An antibody Fv against a barstar domain protein

The starting design was an antibody Fv, seated across helices and loops of a barstar (barnase inhibitor) domain-containing protein from Streptomycetaceae. All structures and outcomes here were computed, not measured.

Target: MTHSERDGELTVDLRGAAVGTLEDFWDAVAAPCALPGWFGRNLDAWADALNGGGVSAVVDGHTLVVHADRRGLFAGDRPEARALAAVFEEGRHRLVVHPEGG

Starting design: VH: QITLKESGPTLVKPTQTLTLTCTVSGFSLTESAIHWIRQPPGKALEWLGVILKKGKTLYNAAFMSRLTITKDNSKNQVVLTMNNMDPVDTATYYCARFSTNYGKSVYWGQGTLVTVSS VL: DIQMTQSPSSLSASVGDRVTITCKASQDVFKNLAWYQQKPGKAPKLLIYDADNLHTGVPDRFSGSGYGTDFTFTISSLQPEDIATYFCQQYYIFPSTFGQGTKLEIK

A model of the two together, with the target as the first chain:
Amino acid sequence: MTHSERDGELTVDLRGAAVGTLEDFWDAVAAPCALPGWFGRNLDAWADALNGGGVSAVVDGHTLVVHADRRGLFAGDRPEARALAAVFEEGRHRLVVHPEGG
Amino acid sequence: QITLKESGPTLVKPTQTLTLTCTVSGFSLTESAIHWIRQPPGKALEWLGVILKKGKTLYNAAFMSRLTITKDNSKNQVVLTMNNMDPVDTATYYCARFSTNYGKSVYWGQGTLVTVSS
Amino acid sequence: DIQMTQSPSSLSASVGDRVTITCKASQDVFKNLAWYQQKPGKAPKLLIYDADNLHTGVPDRFSGSGYGTDFTFTISSLQPEDIATYFCQQYYIFPSTFGQGTKLEIK
């Protein structure tokens, strides 16, 4: 289990999970965000889901907060992670990368 | 019907600043990101950057020191500004809307050829 | 950045021939690969998206396959109107990158 709801927030906790690629990230958020089978599994598709709407009623109805470790996909200064962060920063949804592996 | 159209000068002198405008119709700029791509004659397409729905930009590192993308949602316009043009920047410049959810279409402008020459 | 290497760079074939073009990514792009047709003076036209999905309105003689780093584009029976340059695009990460193209000519 990696998610909970409180005060209109949907929290997805990826700390401790093996998320090394954007493909792993899509796999990890698919169920908590109720992503449909036709979700495009790329950054443009994610931007549509978070900031455009009409992809997931769960995401549309919540403020999504994703917690991750500074490892794997989020280690160092990877361009994939920077682009993912930019998509989150566009709107109300948040990506929180923790310095401790917890 | 969704359309994008690039406009601006077709000839620019070396060192000058290029300004191109992408005018969109059939959708709101608050609904989609807009990408800029160029194609030097006879060469591969090069992705320049993207402006996201709320105005955040991401640039190709090869161009980011001289590239700025802005937009005006109320005018349906996205503006590319590229400083210090050089003859190697001669290319056809395109704006594009990519949509990849649910087998979506890709929309390109017709492109505008910009020649950089003394 | 992900480099896209396309082969061959040019190709000459007869009407009715089966044509195969390949694209190799320098790192895993999974299925995030499109194939385009471009005729002189025109914007690119999308043919195949997500490696193997035929875009709406595209004739079924066009197809794509592959996953990860190695991708193939096929024209099953070449037609005269297929004279164009064909290229791939990865859209897994930014910057999106493109193959250098294959110029297809009819003998």

Binder residues carry HC or LC for heavy or light chain, and unprefixed residues are the target's. Numbering is sequential along each chain, not by an antibody scheme.

HC CDR2 lay against two helical stretches, A47 to G52 and A83 to E90. HC H35 hydrogen bonded to D44, and HC CDR3 followed the W38 to N42 loop. The LC covered L22, E23, N42, L43 and E80. Each trial was made on, and compared with, the best design so far, the working design.

The first trial was N to Y at LC position 32. With it present, the predicted hold on the target loosened greatly. This CDR1 asparagine had only grazed E23, G40, R41 and N42, and the tyrosine variant could not be placed reliably. The ring may have been too bulky for that space.

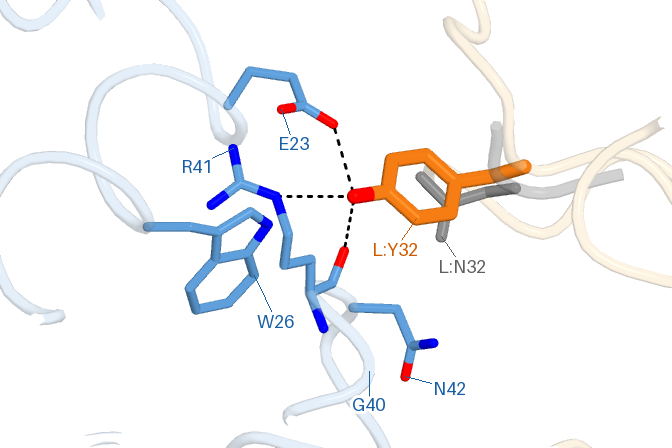
N to Y at LC position 32, with the old side chain gray, the new one orange, and target E23, W26, G40, R41 and N42 blue. Throughout, dashed lines are the polar contacts of just the one model drawn; the description keeps to bonds found in a majority of the models.

Next, K to I at HC position 56 was examined, and modelled binding was essentially unaffected. Isoleucine gave up the lysine's salt bridge to E89 but lay against A86, E89 and E90, keeping the backbone hydrogen bond to E90. Packing apparently could substitute for charge.

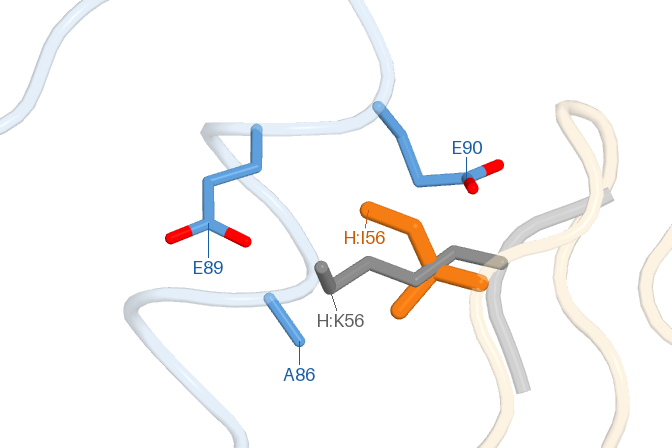
K to I at HC position 56, beside A86, E89 and E90.

With G to K at HC position 55, predicted affinity roughly matched the working design's. Glycine had just brushed E90, whereas lysine bonded to it through its own backbone, to no evident benefit.

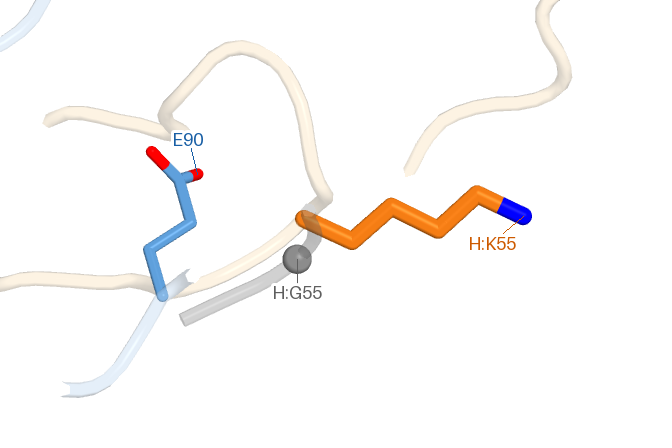
G to K at HC position 55, beside E90.

For Y to W at HC position 102, expected binding was on par with the working design's. Both rings rested on W38, but tryptophan lost the main-chain hydrogen bond to it, suggesting that this CDR3 bond was dispensable.

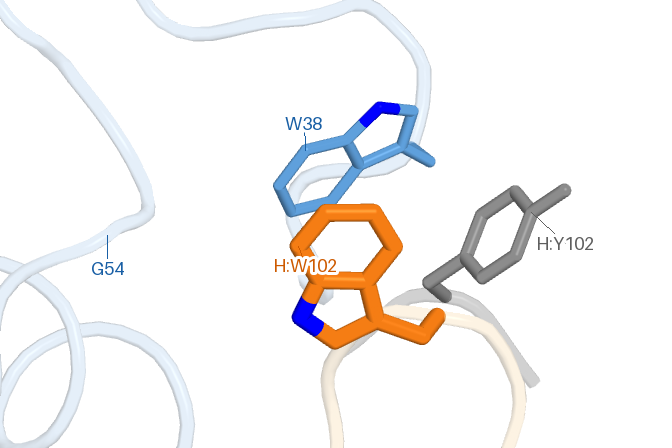
Y to W at HC position 102, with target W38 and G54.

Given Y to L at HC position 102, the predicted grip held. Leucine also lost that bond while keeping contact with W38, so an aromatic ring seemed unnecessary.

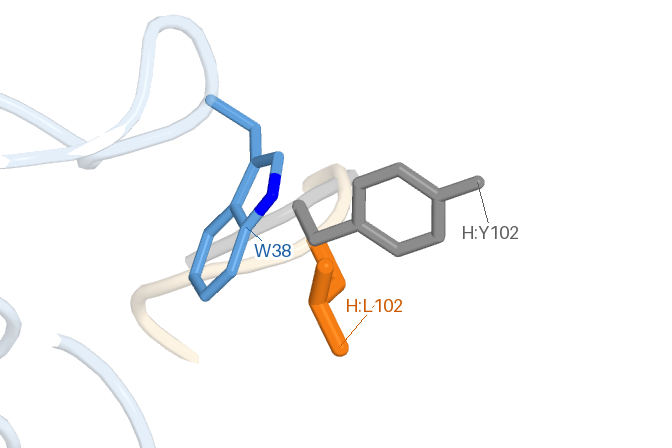
Y to L at HC position 102, beside W38.

When K to L at HC position 56 was examined, computed binding diminished. Leucine still met A86 and E90 but lost E89 and the backbone bond to E90, although LC F94 picked up A83. Isoleucine had shed the charge harmlessly, so leucine's different branching was the likelier problem.

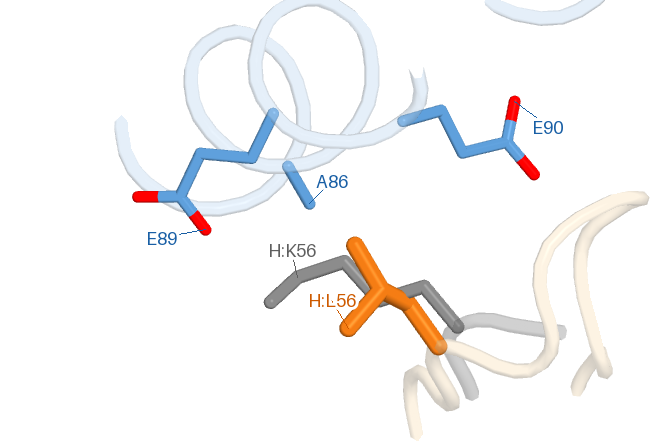
K to L at HC position 56, beside A86, E89 and E90.

With L to P at HC position 52, predicted affinity fell far below the working design's. Leucine had leaned on E90, and the proline variant gave no trustworthy pose. Proline restricts the backbone and lacks an amide hydrogen, so it may have distorted CDR2.

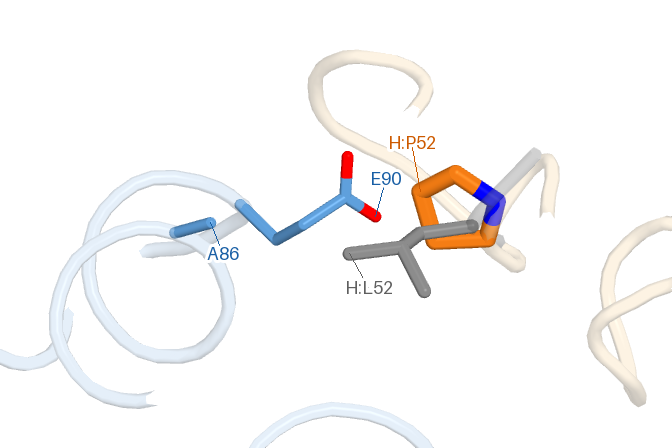
L to P at HC position 52, laid onto the earlier design's pose, with A86 and E90.

For K to M at HC position 53, expected binding was far stronger. Lysine had made a salt bridge to D48 and a hydrogen bond to the A47 backbone, while touching N51 and G52. Methionine instead packed against A47, D48 and N51, retaining the backbone bond to E90, and LC N32 gained a bond to the R41 backbone. Plausibly, stripping water from the lysine's charge had cost more than its polar contacts repaid. This became the working design.

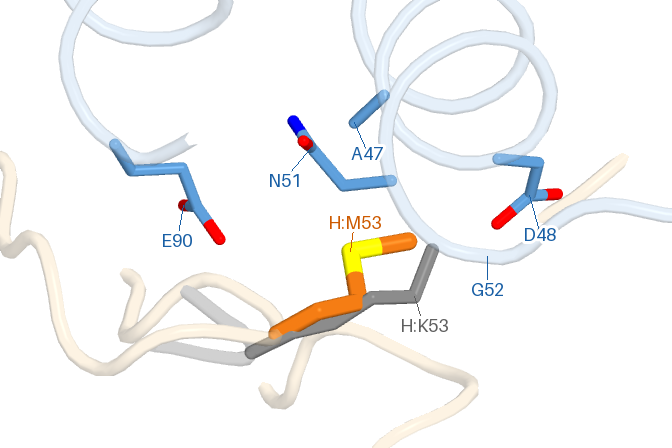
K to M at HC position 53, among A47, D48, N51, G52 and E90.

With both M to Y at HC position 53 and K to A at HC position 56 present, the modelled hold loosened. Tyrosine kept methionine's contacts, reached G52 and hydrogen bonded to D48. Alanine lost A86 and the E89 salt bridge, engaging only E90. Losing E89 echoed the leucine variant, but either mutation could have been responsible.

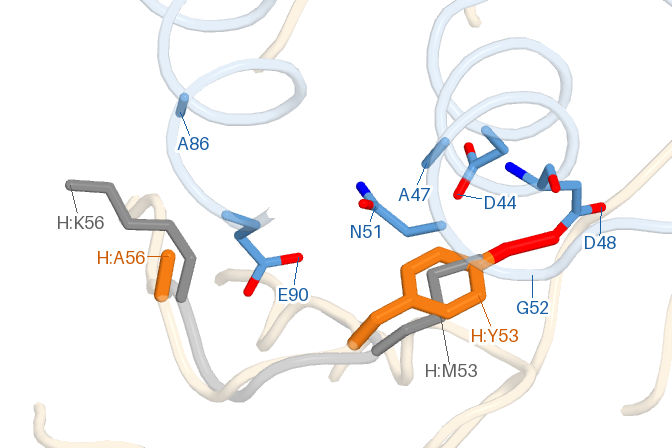
M to Y at HC position 53 and K to A at HC position 56, with A47, D48, N51, G52, A86 and E90.

The next trial examined Y to N at LC position 91, which left predicted binding about the same. Tyrosine had rested against N42, which asparagine scarcely reached, and the bond from LC N32 to R41 disappeared. Neither contact appeared essential.

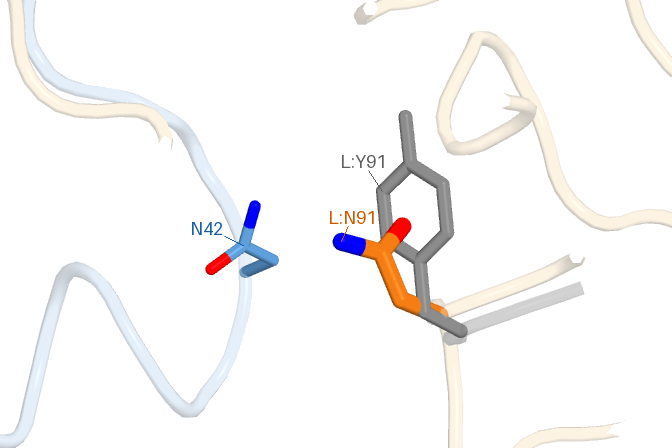
Y to N at LC position 91, beside N42.

With G to Y at HC position 55, computed affinity stayed level with the working design's. Like lysine earlier, tyrosine bonded to E90 through its backbone, so the side chain seemed to matter little. Elsewhere, LC N32 switched from R41 to N42 and LC Y92 bonded to the E23 backbone, while LC F30 left T21 and LC I93 left E80.

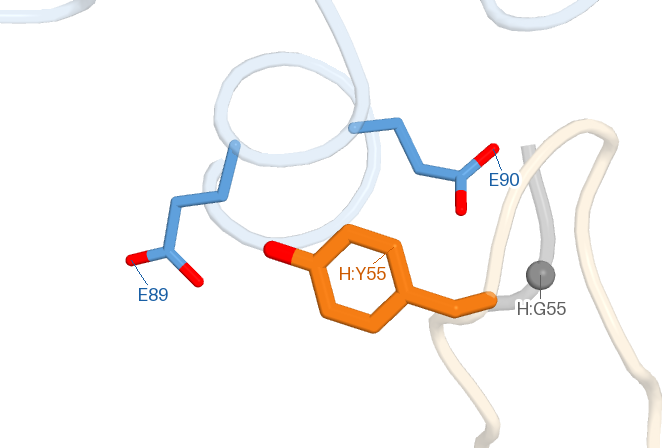
G to Y at HC position 55, near E89 and E90.

For Y to F at LC position 92, expected binding was far weaker. The ring still sat on L22, but removing the hydroxyl removed its hydrogen bond to the L22 backbone. LC N32 also let go of R41, a loss tolerated before, which pointed to the hydroxyl as the important part.

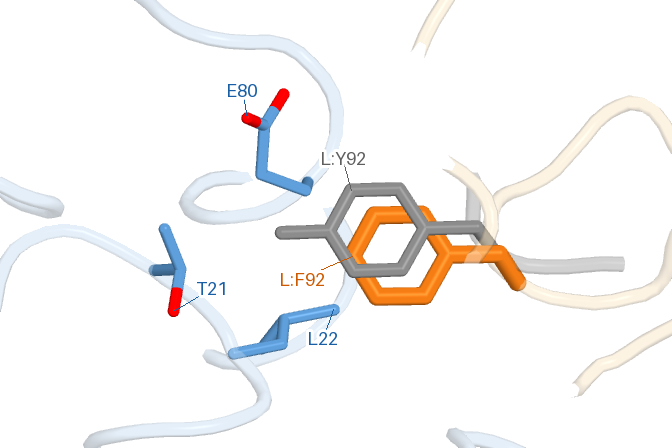
Y to F at LC position 92, with T21, L22 and E80.

With H to E at LC position 55 in place, the predicted hold tightened, and the mutation was carried forward. Neither residue at this CDR2 site touched the target consistently, so the contacts did not explain the gain.

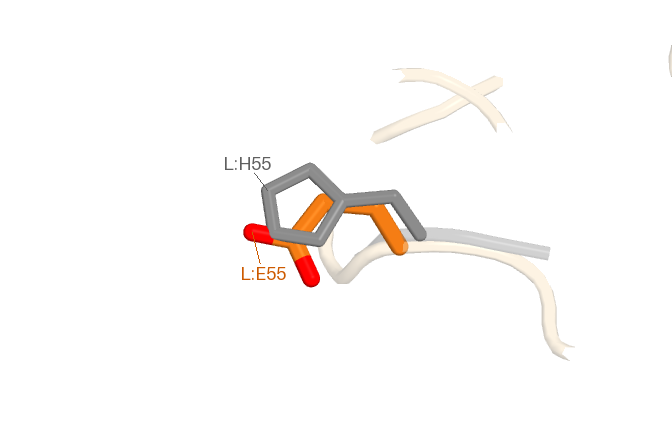
H to E at LC position 55, with no target residue close enough to draw.

A to N at HC position 33 and P to Q at LC position 95 were examined together, and modelled binding was enhanced. Alanine had hardly reached D44, whereas asparagine hydrogen bonded to it. HC L52, HC M53 and HC K56 added packing against A86, G52 and E89, respectively. LC position 95 had no persistent target contact either way. The new bond was a plausible cause, but neither mutation was tested alone. Both entered the working design.

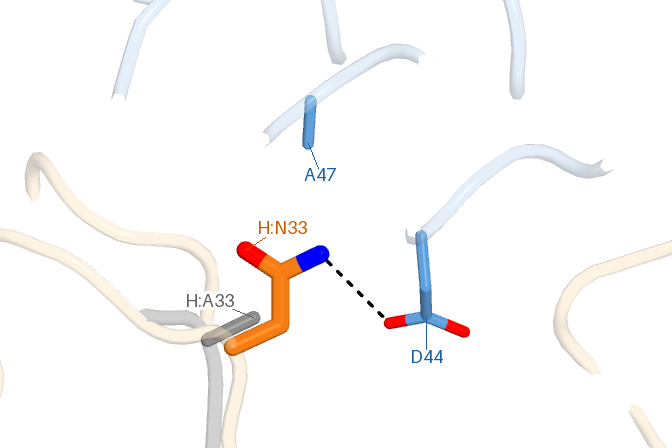
A to N at HC position 33, beside D44 and A47.

With N to R at HC position 33, predicted affinity dropped sharply. Arginine replaced the asparagine's hydrogen bond with salt bridges to D44 and D48 and pressed against D44 and A47. Meanwhile HC M53 lost its packing with A47 and D48, as did HC K56 with E89. Despite its complementary charge, the long side chain probably crowded out the methionine.

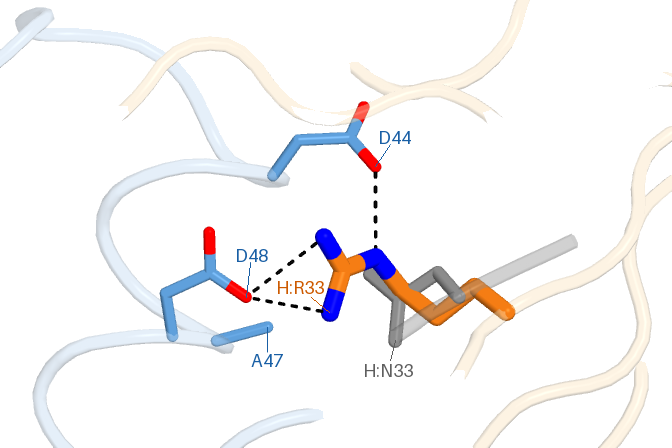
N to R at HC position 33, with D44, A47 and D48.

For K to Y at HC position 54, expected binding was comparable to the working design's. Tyrosine preserved the backbone bond and packing with E90 and added G91, while HC K56 lost packing with E89. The backbone seemed to be what counted here.

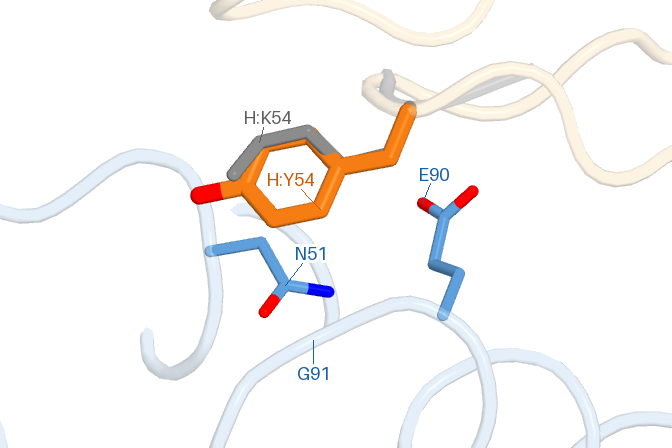
K to Y at HC position 54, with N51, E90 and G91.

Given Y to K at HC position 102, the computed hold stayed much the same. Lysine lay against W38 as tyrosine had, presumably using its aliphatic stem.

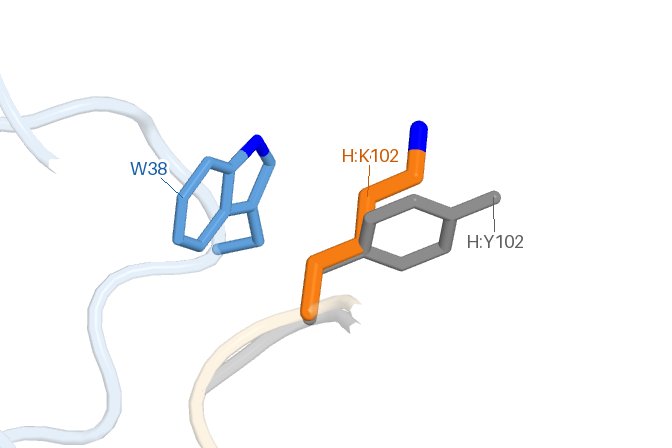
Y to K at HC position 102, beside W38.

The best design overall combined K to M at HC position 53, A to N at HC position 33, H to E at LC position 55 and P to Q at LC position 95. Its interface was confidently modelled, and its predicted binding was far better than the start's.

Final design: VH: QITLKESGPTLVKPTQTLTLTCTVSGFSLTESNIHWIRQPPGKALEWLGVILMKGKTLYNAAFMSRLTITKDNSKNQVVLTMNNMDPVDTATYYCARFSTNYGKSVYWGQGTLVTVSS VL: DIQMTQSPSSLSASVGDRVTITCKASQDVFKNLAWYQQKPGKAPKLLIYDADNLETGVPDRFSGSGYGTDFTFTISSLQPEDIATYFCQQYYIFQSTFGQGTKLEIK

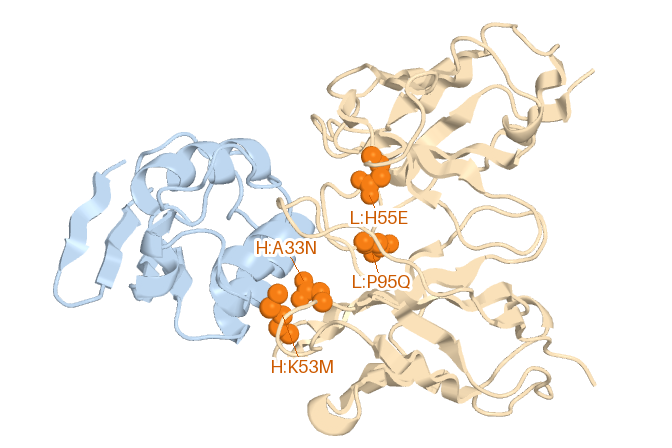
The final complex, with the target pale blue, the binder pale orange, and side chains that differ from the start as orange spheres.

The predictions favored a flexible, uncharged methionine at HC position 53 against A47, D48, N51 and G52, and a tyrosine at LC position 92 to bond with the L22 backbone. D44 was served by compact polar partners, HC H35 and HC N33, the latter accompanied by LC Q95. HC position 56 did best with a side chain reaching E89, either lysine or isoleucine, while the CDR2 backbone engaged E90. Glutamate at LC position 55 helped for unclear reasons, and HC positions 54, 55 and 102 and LC position 91 tolerated the substitutions tried. The models argued against proline at HC position 52, leucine at HC position 56, tyrosine at LC position 32, phenylalanine at LC position 92 and arginine at HC position 33. On this acidic surface, they appeared to favor close fit over additional salt bridges.